# Nanobody variants against a Proteus antibiotic biosynthesis monooxygenase

The nanobody covered a largely helical surface of the antibiotic biosynthesis monooxygenase from Proteus, along with an adjoining loop and strands. This surface mixed nonpolar side chains with charged and polar ones.

Target sequence: MIKVIAEDFIKSGSIETVLPLYQELVKASQQEALCISYDLFVDEKDPGHFIFIESWPNKEALDIHCNSEHFRRIIPMIKQYTKAESKITLVNSVFDKNID

Starting nanobody: EVQLVESGGGLVQPGRSLTLSCAASGFTVSDYIMTWYRQAPGKQRELVAFIFGEDTYYADSVKGRFTISRDNAKNSIYLQMNSLRPEDTALYYCAAASSWRVWYEGGDIYWGQGTQVTVSS

This is the structural model for those sequences.
Amino acid sequence: MIKVIAEDFIKSGSIETVLPLYQELVKASQQEALCISYDLFVDEKDPGHFIFIESWPNKEALDIHCNSEHFRRIIPMIKQYTKAESKITLVNSVFDKNID
Amino acid sequence: EVQLVESGGGLVQPGRSLTLSCAASGFTVSDYIMTWYRQAPGKQRELVAFIFGEDTYYADSVKGRFTISRDNAKNSIYLQMNSLRPEDTALYYCAAASSWRVWYEGGDIYWGQGTQVTVSS
Repeated sequence: MIKVIAEDFIKSGSIETVLPLYQELVKASQQEALCISYDLFVDEKDPGHFIFIESWPNKEALDIHCNSEHFRRIIPMIKQYTKAESKITLVNSVFDKNID
Repeated sequence: EVQLVESGGGLVQPGRSLTLSCAASGFTVSDYIMTWYRQAPGKQRELVAFIFGEDTYYADSVKGRFTISRDNAKNSIYLQMNSLRPEDTALYYCAAASSWRVWYEGGDIYWGQGTQVTVSS
């Protein structure tokens, strides 16, 4: 299982513009057959700091997601409204390994 | 060895045109997501356009004025820039990513050194 933390830093004047794009992206991503979970959060202290928390079974599923129509159309549209480069981190659980 | 070499930049008057070239070696441009970026001093790097297969994208600031294209025989991509404006002044450089995941993550992207475009009276 791969967990992805993806952070976008949106210009304050563009938040209203990106919300419908995010809503469409989240809905479509959650409908992907291999998507375990795909959720969008916002930093309590910065309304332009959006945080995706995603779970995929493997890198192949993540590749399918990144090749999807909704990803290829929507992600570049969002990038126009960023105030800083996005930050993508692939993470593994440190302690979650002993449950059968 | 992978290389990306941009050319075609220069000083031009507003309303004029330029064509930028990006010649690639060490990989086949038709197999990669090829992207033009630009960066003005003190500003964030801006995605301008990309091409991969039949997919193209243009930033809103350049749509209708700029055209990205690919020549597989020359293993090169181009950026045709028409109706240039002072705000188009930037260092333009191309980048290559082997997949959409690589393009999104930014980790294994090949970068050129860039070619300067200056639009001024």

Each chain was numbered sequentially, without an antibody numbering scheme. All structures and effects on binding were computed, and none was measured.

## Trial 1: D55M

Binder D55, in CDR2, formed a salt bridge with target R72 and was replaced by methionine. Predicted binding improved, and D55M was carried forward. M55 lay against R72, and binder framework residue Q44 gained a hydrogen bond to the backbone of target T82. The salt bridge may not have repaid the cost of stripping water from the aspartate.

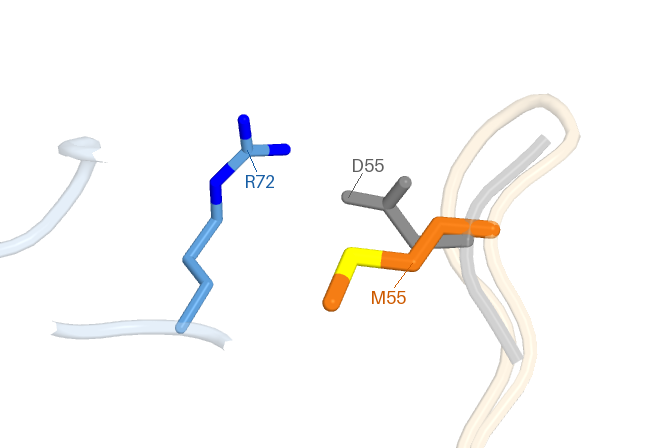
D55M beside target R72, with the old side chain in gray, the new one in orange and the target in blue. Each close-up shows one of several predicted models, with close polar atoms joined by dashes; the description keeps to bonds found in a majority of the models.

## Trial 2: Y57L

Leucine replaced CDR2 residue Y57, which rested on target P76 and hydrogen-bonded to its backbone and to Q80. Computed binding went down sharply. L57 touched target P76, M77 and Q80 without those hydrogen bonds, and binder M55 lost R72. A branched side chain probably covered the proline less well than a flat ring.

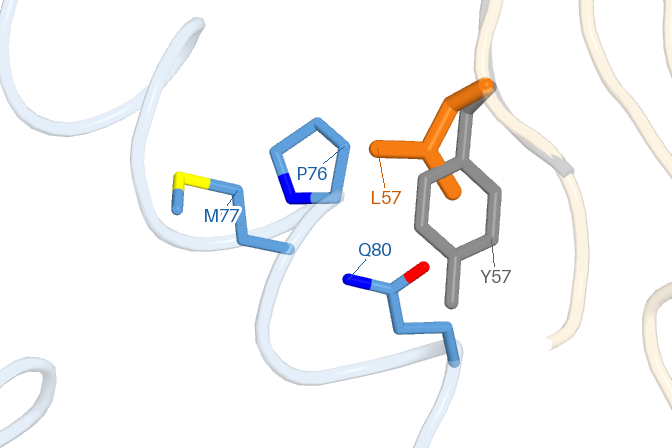
Y57L with target P76, M77 and Q80, the old binder superimposed on the new pose.

## Trial 3: F50Y+A59K+Y104R

In CDR2, F50 lay on target P76 and A59 grazed Q80, while Y104 in CDR3 contacted target F71, I75 and I88. Replacing all three was predicted to destabilize the complex greatly. Y50 added a hydrogen bond to the target's R72 backbone, and K59 remained peripheral. R104 formed a salt bridge with target E54 and kept F71, but lost I75 and I88. Charge in this nonpolar patch was a plausible cause, though not isolated.

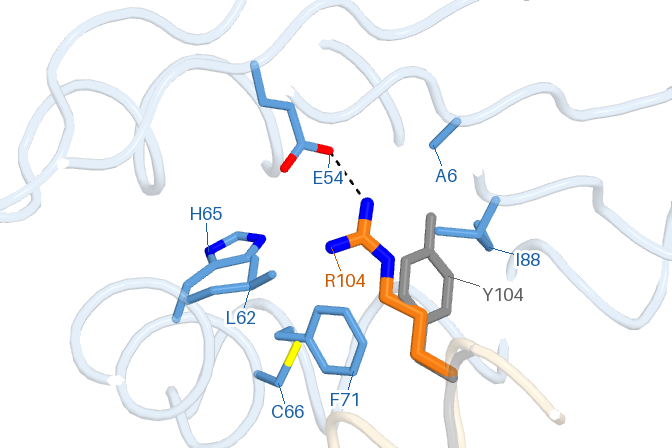
Y104R among target residues including E54, F71 and I88.

## Trial 4: F52K+Y57F+D108G

This trial removed the hydroxyl of binder Y57, which contacted target P76 and Q80, and replaced F52 in CDR2 and D108 in CDR3, neither in steady contact. Computed binding went up, and all three replacements joined D55M in the best design so far. F57 still lay against P76 and Q80, while K52 and G108 made no lasting contact. The tyrosine's hydrogen bonds appeared dispensable, but the gain could not be assigned to one replacement.

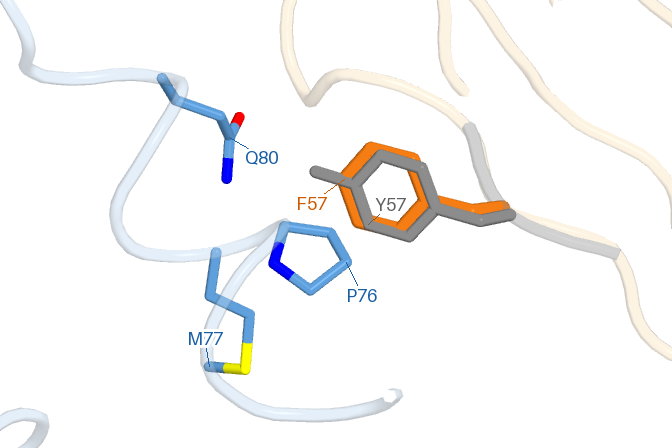
Y57F with target P76, M77 and Q80.

## Trial 5: W100S

Serine replaced CDR3 residue W100, which spanned target C66, N67 and R72. Predicted binding was greatly reduced, and the nanobody could not be placed reliably. Serine was probably too small to stand in for the broad indole ring.

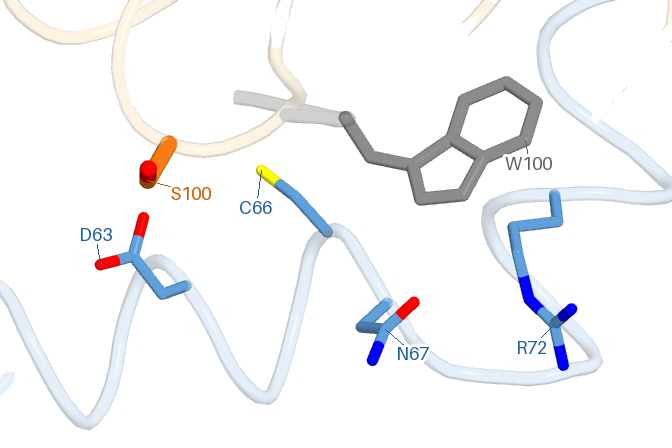
W100S overlaid on the earlier design's pose, with target D63, C66, N67 and R72.

## Trial 6: W100D

The same tryptophan, lying across target C66, N67 and R72, was changed to aspartate. Computed binding fell steeply, with no dependable binding geometry. A negative charge near R72 apparently could not make up for the lost ring surface.

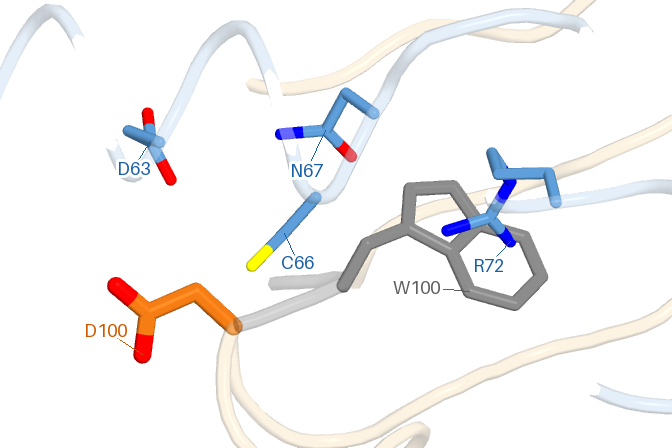
W100D with target D63, C66, N67 and R72.

## Trial 7: F50Y+A59T+Y104I

These replacements altered binder F50 on target P76, A59 near Q80, and Y104 against F71, I75 and I88. They were predicted to destabilize the complex strongly. Y50 hydrogen-bonded to the target's R72 backbone and T59 to Q80, but I104 retained only F71. Lost packing may have outweighed the new bonds, although F50Y, shared with trial 3, could also have contributed.

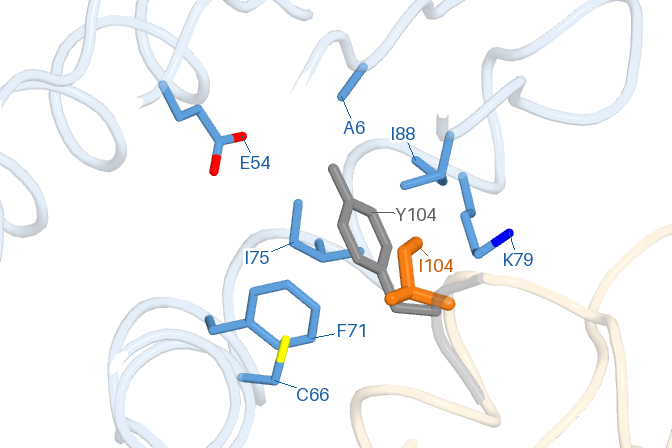
Y104I among target residues including F71, I75 and I88.

## Trial 8: M55E+W103Y+Y104W

Before replacement, binder M55 touched target R72, W103 in CDR3 covered P76 and K79, and Y104 met F71, I75 and I88. Predicted binding was reduced. E55 formed a salt bridge with R72, and Y103 only brushed P76 and K79. W104 kept F71 and I88 and reached target V4, L62 and C66, but lost I75. Its wider reach did not rescue the combination, in which any replacement could have been costly.

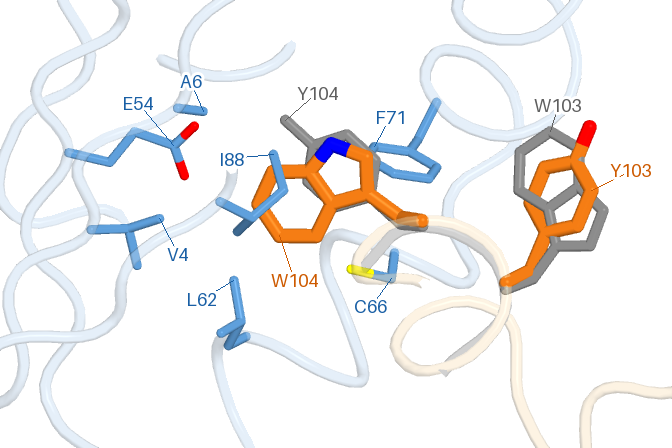
Y104W and W103Y, with target residues including V4, L62, C66, F71 and I88.

## Trial 9: Y104V

Binder Y104, in contact with target F71, I75 and I88, was replaced on its own by valine. Computed binding went down. V104 kept F71 and I88 but not I75, suggesting that a small nonpolar residue filled the site only partly.

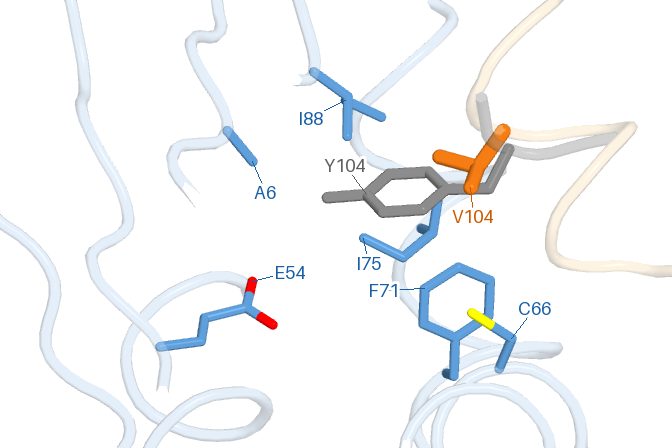
Y104V among target residues including F71, I75 and I88.

## Trial 10: M55T

Threonine replaced binder M55, which leaned on target R72. Predicted binding was essentially unchanged, and methionine was retained. T55 made no steady contact, so the gain in trial 1 probably owed more to removing aspartate than to methionine's packing.

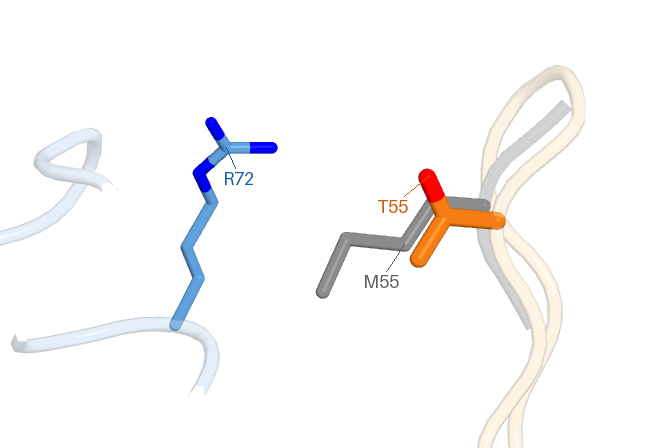
M55T with target R72.

## Trial 11: Y104Q

Glutamine took the place of binder Y104 against target F71, I75 and I88. A large drop in computed binding followed. Q104 touched F71 and I75 and made a backbone hydrogen bond to target K79, but lost I88. Since valine had cost less, a polar amide seemed poorly suited to these nonpolar neighbors.

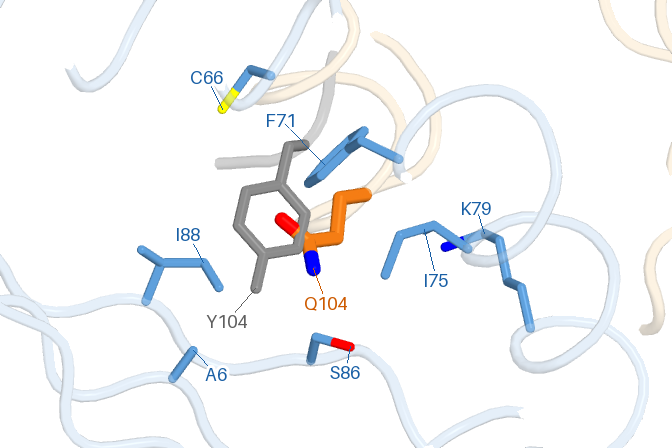
Y104Q among target residues including F71, I75, K79 and I88.

## Trial 12: F57T

Binder F57, resting on target P76 and Q80, was changed to threonine. The replacement was predicted to destabilize the complex severely. T57 touched only P76, and other contacts shifted: binder D60 lost target Q80, and M55 moved from R72 to P76. The ring may have helped position this side of the nanobody.

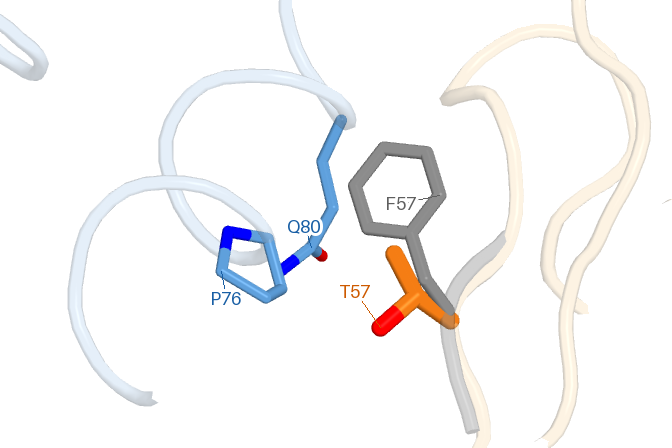
F57T with target P76 and Q80, the old binder superimposed on the new pose.

## Trial 13: F57Y+W103F+E105F

Three binder residues were replaced: F57 on target P76 and Q80, W103 on P76 and K79, and CDR3 residue E105 on I88. Predicted binding was much reduced, and no reliable pose emerged. Because earlier designs had accommodated Y57, the CDR3 replacements were the likelier cause, though neither was tested alone.

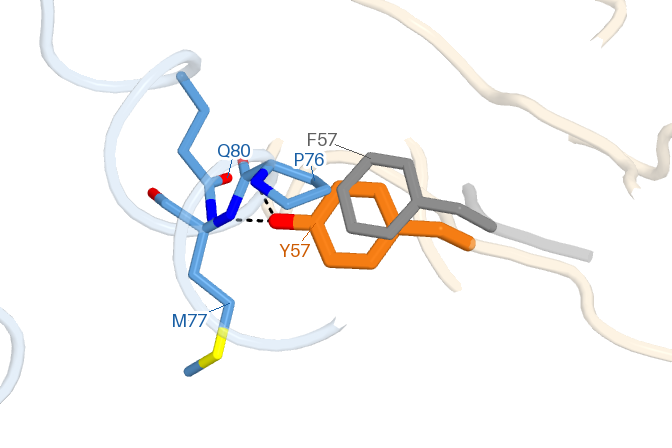
F57Y with target P76, M77 and Q80.

## Trial 14: V102A

Alanine replaced CDR3 residue V102, which had no persistent target contact. This was predicted to stabilize the complex, and the variant became the best design so far. A102 made no steady contact either, but binder Y104 gained a hydrogen bond to target D8 and a backbone hydrogen bond to K79. Framework residue L47 also reached K79, while binder R101 lost its packing against D63. The smaller side chain may have let the loop settle more favorably.

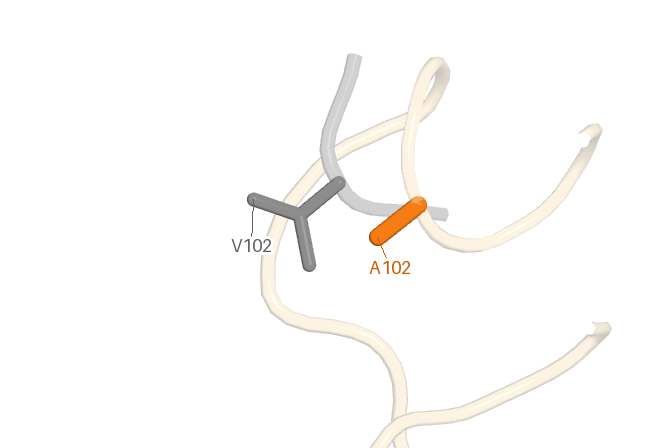
V102A, with no target residue near enough to be drawn.

## Trial 15: K52F

Binder K52, which lacked a steady target partner, was returned to phenylalanine. Computed binding stayed about level, and lysine was kept. F52 did not engage the target either, suggesting that this position had contributed little in trial 4.

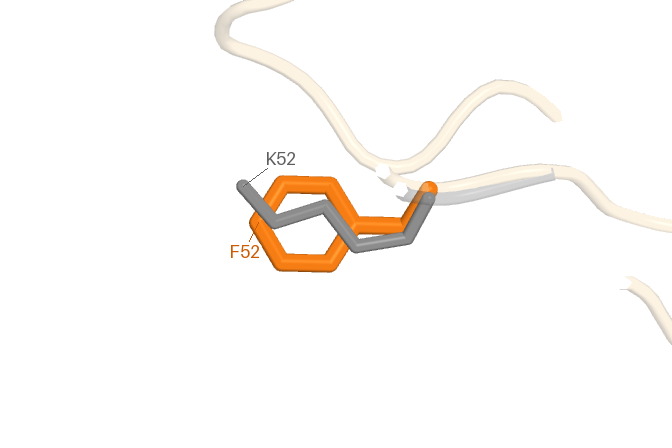
K52F, with no target residue close enough to show.

## Trial 16: F57M

Methionine replaced binder F57, which now lay on target P76 and M77. Predicted binding was reduced. M57 kept only P76, and binder L47 lost target K79. Together with the leucine and threonine results, this pointed to a preference for an aromatic ring beyond simple hydrophobicity.

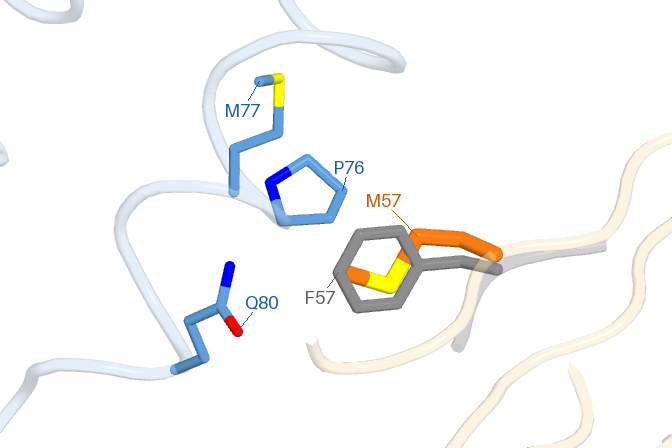
F57M with target P76, M77 and Q80.

## Trial 17: Y104K

Lysine replaced binder Y104, which by now hydrogen-bonded to target D8 and K79 and contacted F71, I75, S86 and I88. Computed binding went down markedly. K104 formed a salt bridge with D8 and kept the backbone bond to K79, along with the F71, I75 and I88 contacts. The ion pair probably could not offset losing the ring and placing a charge among nonpolar groups.

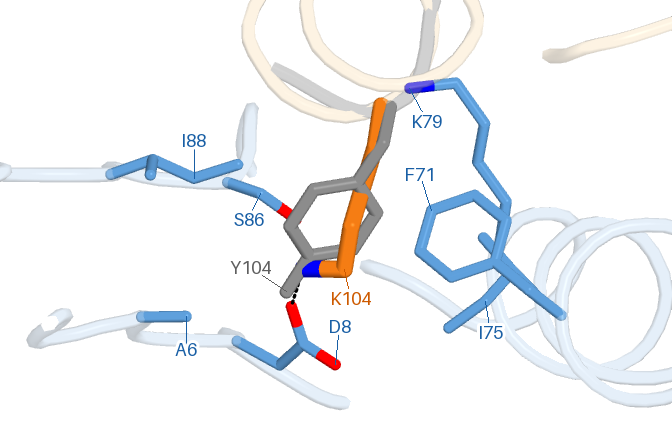
Y104K among target residues including D8, F71, I75, K79 and I88.

## Trial 18: M55Q+A59Y+G107H

Of the binder residues replaced, M55 lay against target R72, while A59 and CDR3 residue G107 only skimmed Q80 and E85, respectively. The combination was predicted to destabilize the complex. Q55 hydrogen-bonded to R72 and Y59 to the Q80 backbone, whereas H107 found no steady partner. Binder Q44 lost its hydrogen bond to target K83, D60 its bond to Y81, and L47 its contact with K79. These framework losses may have outweighed the new bonds.

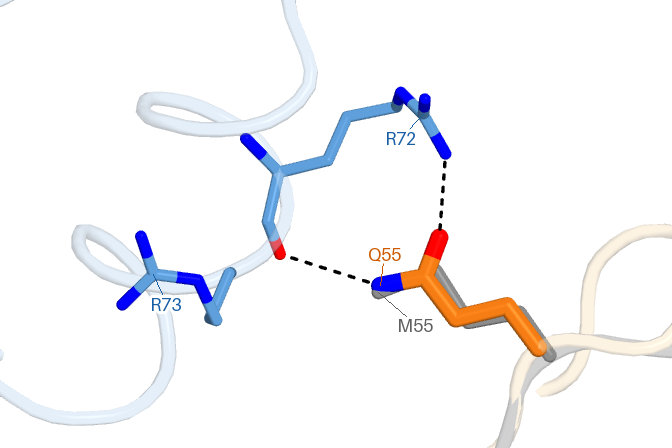
M55Q with target R72 and R73.

## The final design and what the target favored

The best design overall came from trial 14 and carried F52K+D55M+Y57F+V102A+D108G. Its predicted binding was greatly improved over the start, and its interface was modelled with confidence.

Final nanobody: EVQLVESGGGLVQPGRSLTLSCAASGFTVSDYIMTWYRQAPGKQRELVAFIKGEMTFYADSVKGRFTISRDNAKNSIYLQMNSLRPEDTALYYCAAASSWRAWYEGGGIYWGQGTQVTVSS

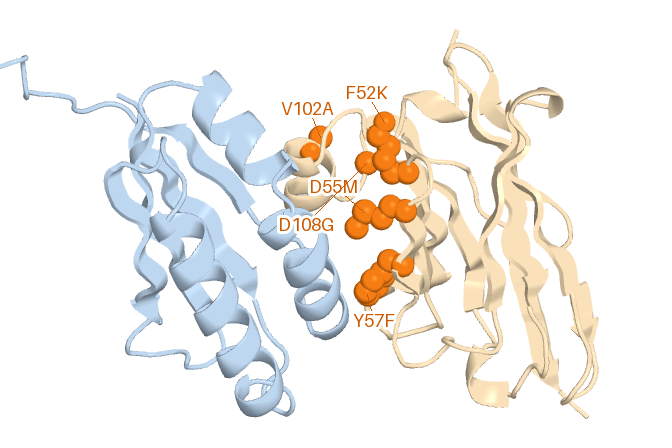
The final complex, with the target in pale blue, the binder in pale orange and side chains that differ from the start as orange spheres.

The predictions favored an interface carried by aromatic binder residues: W100 across target C66, N67, F71 and R72, a ring at position 57 on P76, and Y104 against F71, I75 and I88 with a hydrogen bond to D8. Binder F50 and W103 also lay on P76 but were never replaced alone. The salt bridge from binder R101 to target D63 and the framework contacts went untested.

Around this core, the predictions favored methionine or threonine over aspartate at binder position 55 and alanine over valine at 102, while position 52 accepted lysine or phenylalanine. They argued against small polar residues at 100, nonaromatic residues at 57, and small or, especially, charged or amide side chains at 104. Added salt bridges and hydrogen bonds did not restore predicted binding in any variant that gave up one of these rings.